Client: The target is the YafQ toxin protein from Burkholderiaceae: MTVVWLPRAVEQLLSIVDYISEDSPSAAIELARTIRAKADTLSAYPNRYRLGRVTGTRELVVRPNYIVVYRVAGEQVEILRVRHARKRDV

The starting minibinder is: MEHLSPGEQKEYRKEMRVLKAELTKKAAEFVERFKERGGGSVSDESLEELAQIIGEIIHTKFPDVLQ

Computed backbone of the complex, before any changes:
Amino acid sequence: MTVVWLPRAVEQLLSIVDYISEDSPSAAIELARTIRAKADTLSAYPNRYRLGRVTGTRELVVRPNYIVVYRVAGEQVEILRVRHARKRDV
Amino acid sequence: MEHLSPGEQKEYRKEMRVLKAELTKKAAEFVERFKERGGGSVSDESLEELAQIIGEIIHTKFPDVLQ
């Protein structure tokens, strides 16, 4: 099974890492590494994480504040979005 | 996915190619800004690691289908 990143997801990852790097470049690198590493596990465990808010998607939570939205499409796991899950409803 | 006609599918692939080129350019510009922000806490090895992570993600799977 192959993990693929859609362009929107890549753009969102870059925006998040860029934003964090304004305050802490090392934290930004650590986050990028963590998100990539967790996304890579989806090749082996595509159905491991919770169903997403959008039908047909799943959500991988990284450091409670970041969400990787993906779907399983045939022999591929497609990374659709990477977004900041700002805490609003605790 | 939407039920795209062959012509709509071709236009979608063209848009994805343009987006990928823009992402590659944005990634290069980001690495340069990141280097400037380093402030002594970011080594050349860390910059290379970041560029490799981003480059590998961008290279995953859309490049060869667009030909």

Consultant: All structures and binding effects here are computed, not measured, and may be mistaken.

Client: The first trial is R33D/E56K. Binder R33 and E56 form salt bridges with target D18 and R36, respectively. Is it likely to harm binding?

Consultant: Yes, likely harmful, so the start remains the incumbent. No reliable bound arrangement emerges. Both reversals put like charges together, which probably causes repulsion.

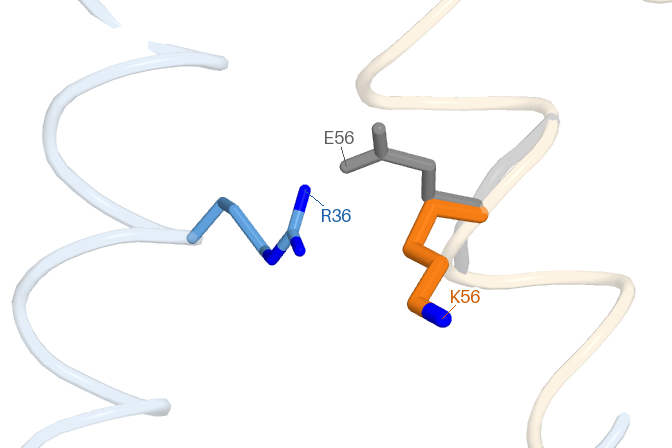
E56K beside target R36, with the old side chain gray, the new one orange and target residues blue. Dashes in these pictures mark polar contacts in a single prediction; a bond that most other predictions lack is treated as absent in the text.

Client: Is M16F/I57S neutral for binding? M16 touches target P7, and I57 touches target W5, V10 and R36.

Consultant: No, it's predicted to be detrimental, and the binder's placement becomes uncertain. Small, polar serine may leave I57's patch uncovered, though M16F could contribute.

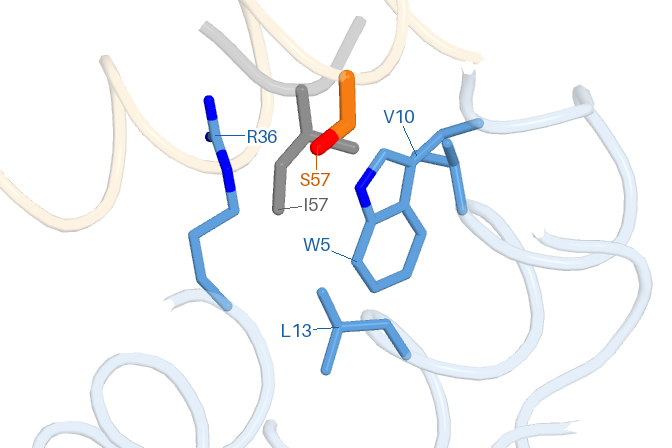
I57S with target W5, V10, L13 and R36.

Client: With H59Y/T60S, would binding get stronger? H59 has no steady partner, and T60 rests on target V4.

Consultant: No, predicted binding stays about the same. Y59 remains unengaged, while S60 keeps target V4 and hydrogen-bonds to W5's backbone. Serine seems an adequate substitute for threonine.

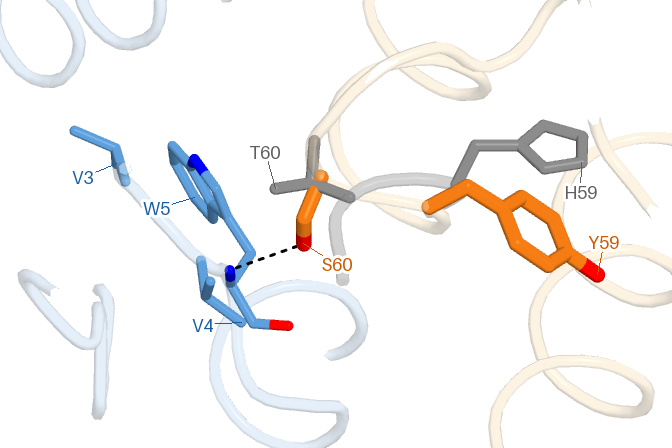
H59Y/T60S with target V3, V4 and W5.

Client: Is S41M/E56S harmful or helpful? S41, in the binder's loop, has no stable contact, and E56 pairs with target R36.

Consultant: Neither; it's modelled as roughly neutral. M41 finds no partner and S56 only grazes target R36, suggesting that this salt bridge is dispensable.

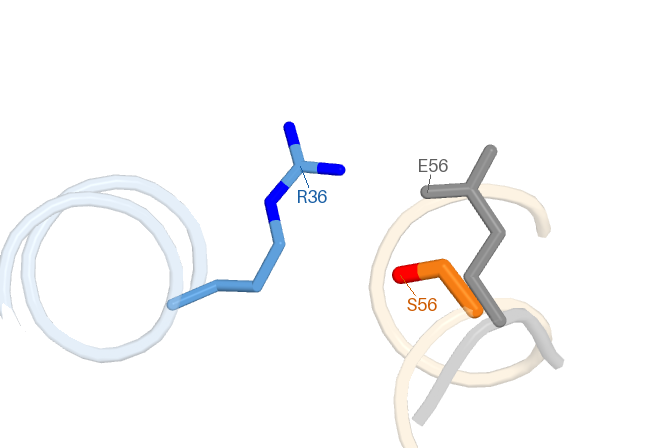
E56S beside target R36.

Client: What's G38A/I54F likely to do to binding? G38, in the first helix, brushes target P25; I54, in the second, touches target L14.

Consultant: Likely enhance it greatly, making this the incumbent. A38 settles against target P25, and F54 spans L13, L14 and V17 on the target helix. Added nonpolar bulk probably fills gaps, though neither edit is isolated.

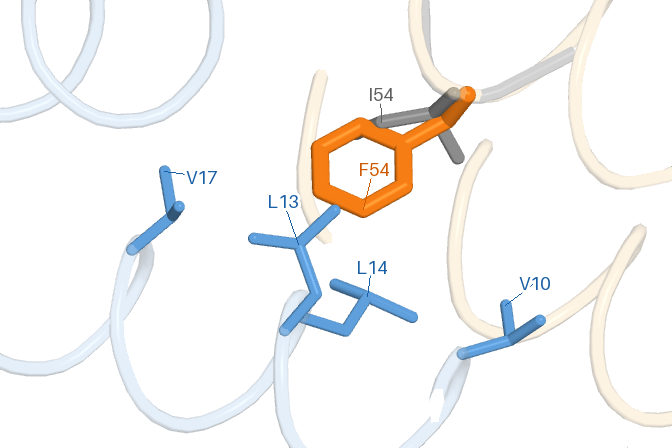
I54F with target V10, L13, L14 and V17.

Client: Does L23V/K26R reduce affinity? L23 lies against target P7, V10 and E11, and K26 forms a salt bridge with that glutamate.

Consultant: Yes, it reduces predicted affinity. Both replacements keep the same partners, so the contacts don't explain the loss.

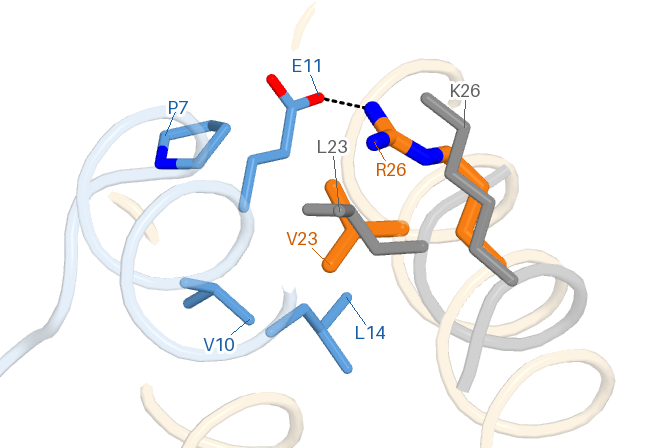
L23V/K26R with target P7, V10, E11 and L14.

Client: Is L19Y/F30N likely to be harmful? L19 touches target P7, and F30 covers target L14, V17 and D18.

Consultant: Yes, likely harmful. Y19 keeps target P7 and hydrogen-bonds to E11, while N30 retains only target L14, also bonding to its backbone. The new hydrogen bonds may not repay the lost nonpolar cover.

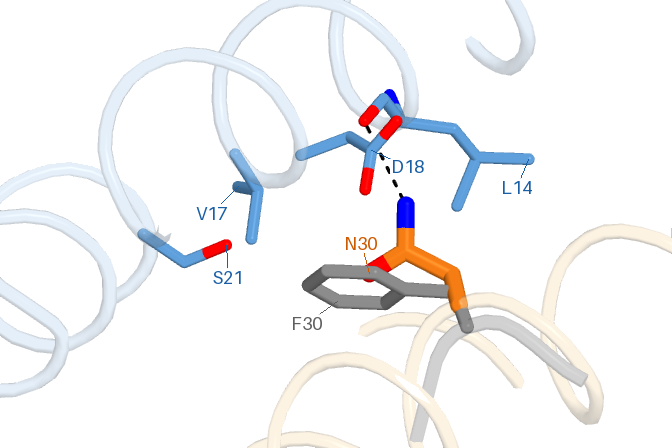
F30N with target L14, V17, D18 and S21.

Client: Is L23G/E49Q a neutral change? L23 covers target P7, V10 and E11, and E49 pairs with the target's R33.

Consultant: No, it's predicted to be very detrimental. G23 has no steady contact, and Q49 only skims target I29 and R33. Lost packing, glycine's flexibility in a helix and the missing salt bridge could all contribute.

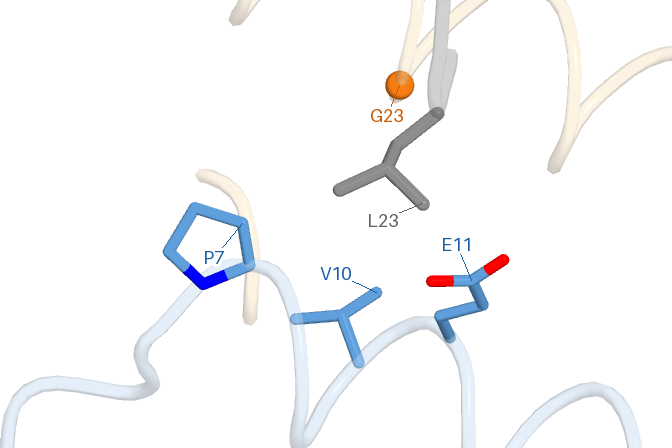
L23G with target P7, V10 and E11.

Client: Would L23A/I57A strengthen binding? Both old residues meet target V10, with L23 also on target P7 and E11, and I57 on target W5 and R36.

Consultant: No, it's expected to weaken sharply. A23 just brushes target P7, and A57 keeps only target W5. Alanines seem too short to bury the target's V10.

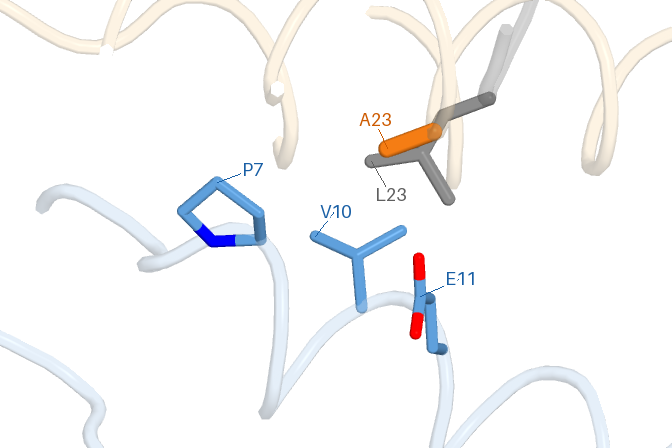
L23A with target P7, V10 and E11.

Client: Does A27L/I53E harm or help the complex? A27 grazes target L14, and I53 lies against target A32, R33 and R36.

Consultant: The predicted harm is large. L27 still only grazes target L14, and E53 scarcely meets the two arginines. Despite their positive charge, this spot may prefer nonpolar packing along their stems; leucine could also crowd its neighbors.

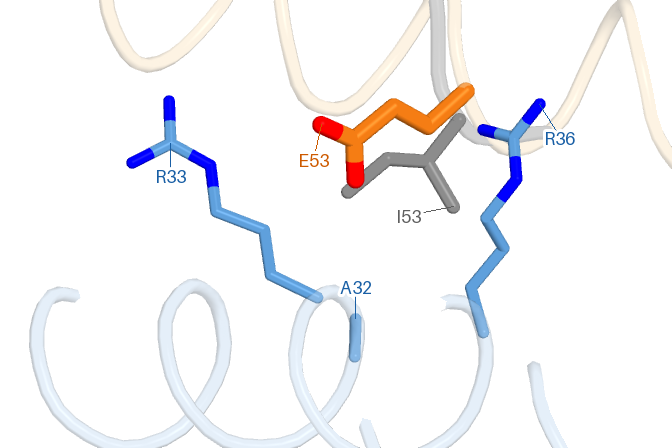
I53E with target A32, R33 and R36.

Client: What's L19I/S41W likely to do? L19 rests on target P7, and S41 lightly touches target P25.

Consultant: Likely diminish binding. I19 keeps target P7, W41 finds no partner, and binder R37 loses its hydrogen bond to target D18's backbone. The contacts offer no clear cause.

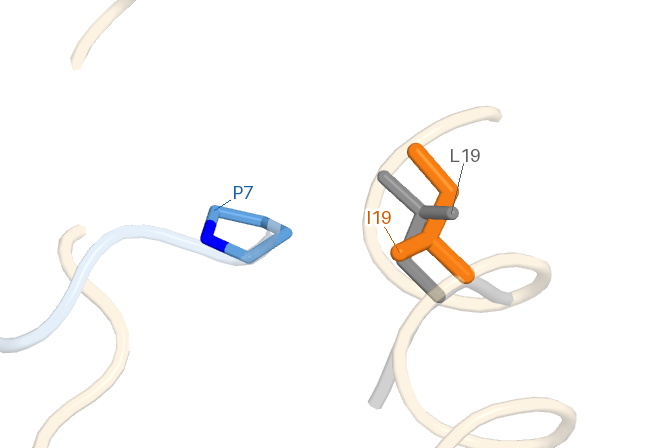
L19I beside target P7.

Client: Does R37M/F54Y reduce affinity? R37 bonds with target D18 and S21 and touches E22; F54 covers target L13, L14 and V17.

Consultant: Yes, computed affinity falls steeply. M37 touches only target S21, and Y54 loses target V17. A hydroxyl may be costly in this nonpolar patch, as may losing arginine's polar bonds.

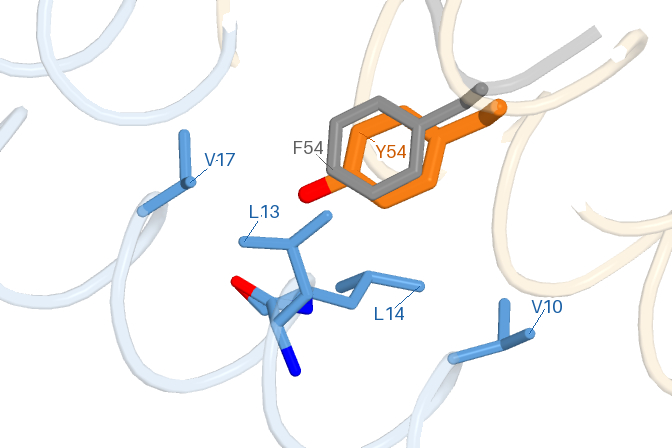
F54Y with target V10, L13, L14 and V17.

Client: Is F34V/K61A likely to harm binding? F34 touches target S21, P25 and I29. K61 has packing and a backbone hydrogen bond with target W5, plus a salt bridge to target D40.

Consultant: No, likely beneficial, and it becomes the incumbent. V34 keeps target S21 and I29, A61 meets target P7, and binder S46 gains target I29. Smaller side chains may let the helices settle better.

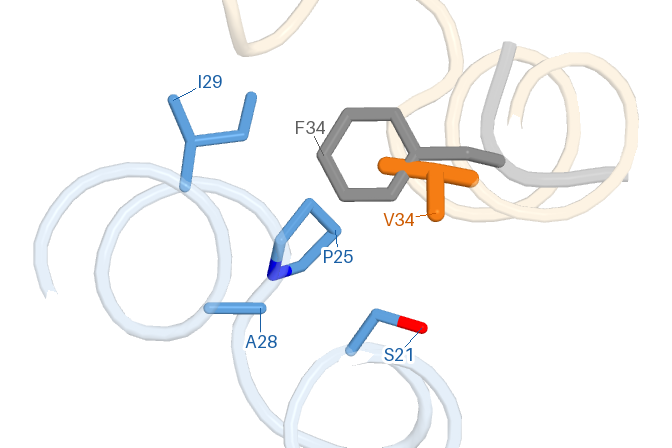
F34V with target S21, P25, A28 and I29.

Client: Is F30I/P63K neutral? F30 covers target L14, V17 and D18, while P63 has no steady partner.

Consultant: No, it's predicted to be beneficial, and becomes the incumbent. I30 keeps target L14 and D18, K63 skims target V4, and binder A27 and L50 gain target L14 and V17, respectively. Repacking could explain it, as could removing a proline from the second helix.

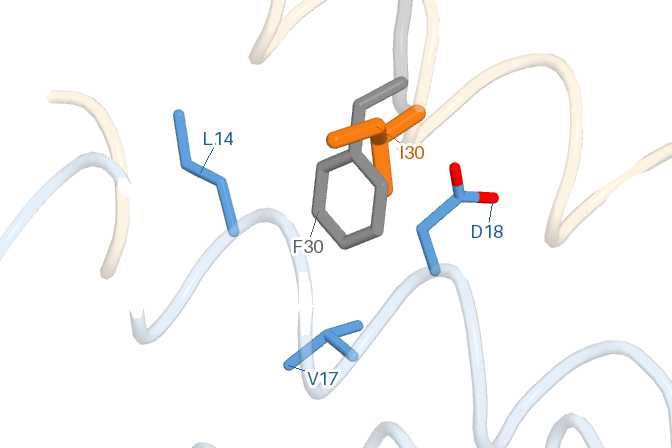
F30I with target L14, V17 and D18.

Client: With K26F/I30V, would binding get stronger? K26 bonds with target E11 and S15, I30 touches target D18, and both meet target L14.

Consultant: No, modelled binding stays about level. F26 keeps only target L14, and V30 only target D18. The lysine's polar bonds appear nonessential.

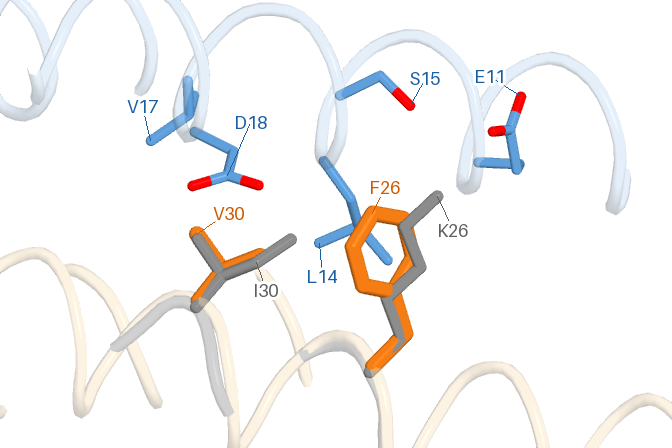
K26F/I30V with target E11, L14, S15, V17 and D18.

Client: Is L47P/I58H harmful or helpful? L47 grazes target I29, and I58 sits against target V10.

Consultant: Harmful, by prediction. P47 still grazes target I29, H58 hardly reaches target V10, and binder V34 and V42 lose target P25. Proline may distort the helix, and polar histidine may suit valine poorly.

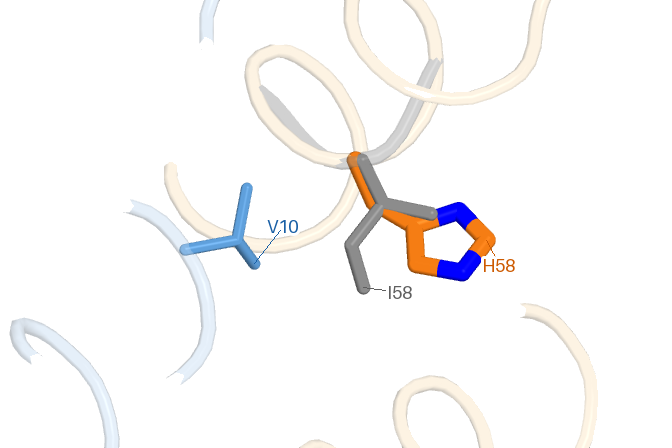
I58H beside target V10.

Client: What's R33K/L50Y likely to do? Binder R33 pairs with target D18, and L50 touches target V17.

Consultant: Likely nothing. K33 bridges target D18 and E22, and Y50 reaches target V17, A28, I29 and A32. Binder R37 loses its bonds to target D18, perhaps offsetting the gains.

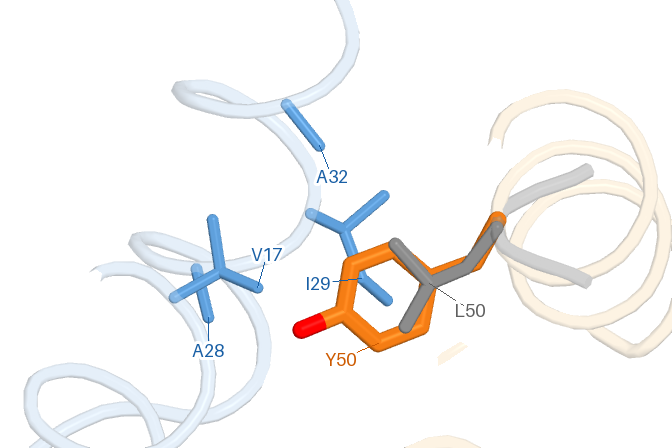
L50Y with target V17, A28, I29 and A32.

Client: Does K26Q/R37M reduce affinity? K26 engages target E11, L14 and S15, and R37 bonds with target D18, S21 and E22.

Consultant: No, predicted affinity is about unchanged. Q26 brushes target E11 and L14, and M37 rests on target E22. That hints that F54Y drove the loss with R37M/F54Y, although the incumbent has changed since.

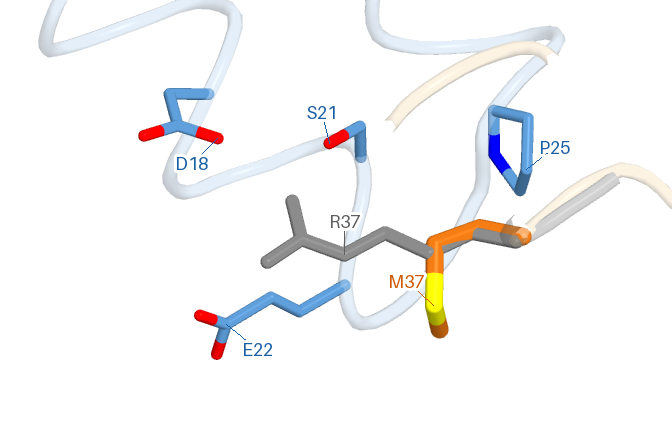
R37M with target D18, S21, E22 and P25.

Client: Is K26E/T60S likely to be harmful? K26 engages target E11, L14 and S15; T60 touches target V4 and hydrogen-bonds to W5's backbone.

Consultant: No, likely neutral. E26 keeps only target L14, and S60 keeps the backbone bond. Even charge reversal seems tolerated at binder position 26, perhaps because water screens it.

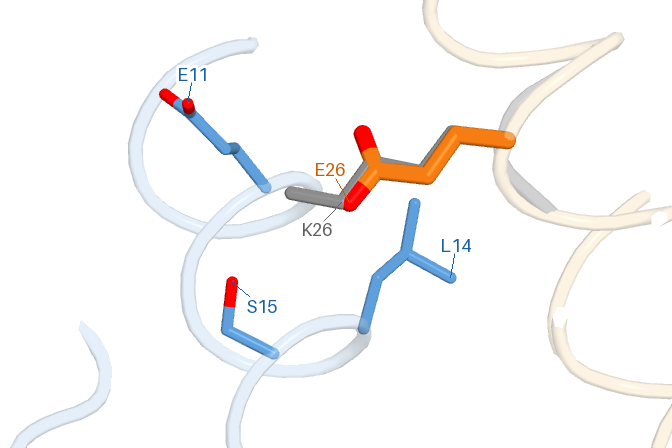
K26E with target E11, L14 and S15.

Client: Which design ranks best overall?

Consultant: The incumbent carrying G38A/I54F, F34V/K61A and F30I/P63K, predicted to bind far better than the start, with a confidently modelled interface: MEHLSPGEQKEYRKEMRVLKAELTKKAAEIVERVKERAGGSVSDESLEELAQIFGEIIHTAFKDVLQ

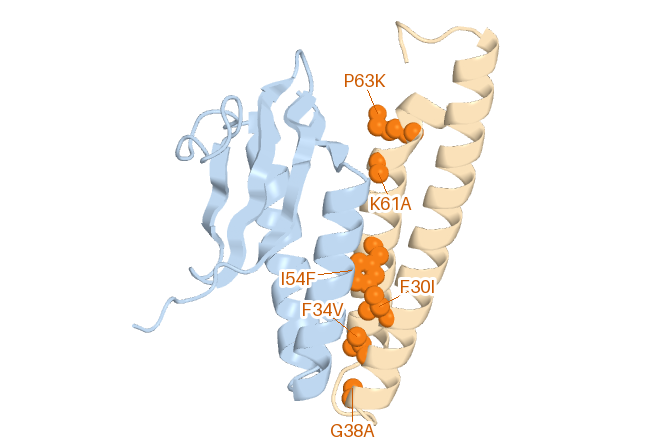
The final complex, with the target pale blue, the binder pale orange and side chains that differ from the start as orange spheres.

Client: What does this target want from a binder?

Consultant: The predictions favor well-fitted nonpolar packing, though paired edits blur individual credit. Binder L23, I57 and I58 cover target V10; binder I30 and F54 cover target L14, with F54 also reaching V17; and binder I53 lies along target R33 and R36. Compact side chains appear to suit binder positions 34, 38 and 61, and serine or threonine suits 60.

Salt bridges from binder positions 26, 37 and 56 seem replaceable. The predictions disfavor reversing the charges at binder 33 and 56 together, shrinking 23 or 57, putting polar groups at 30, 53, 54 or 58, and introducing proline into the second helix.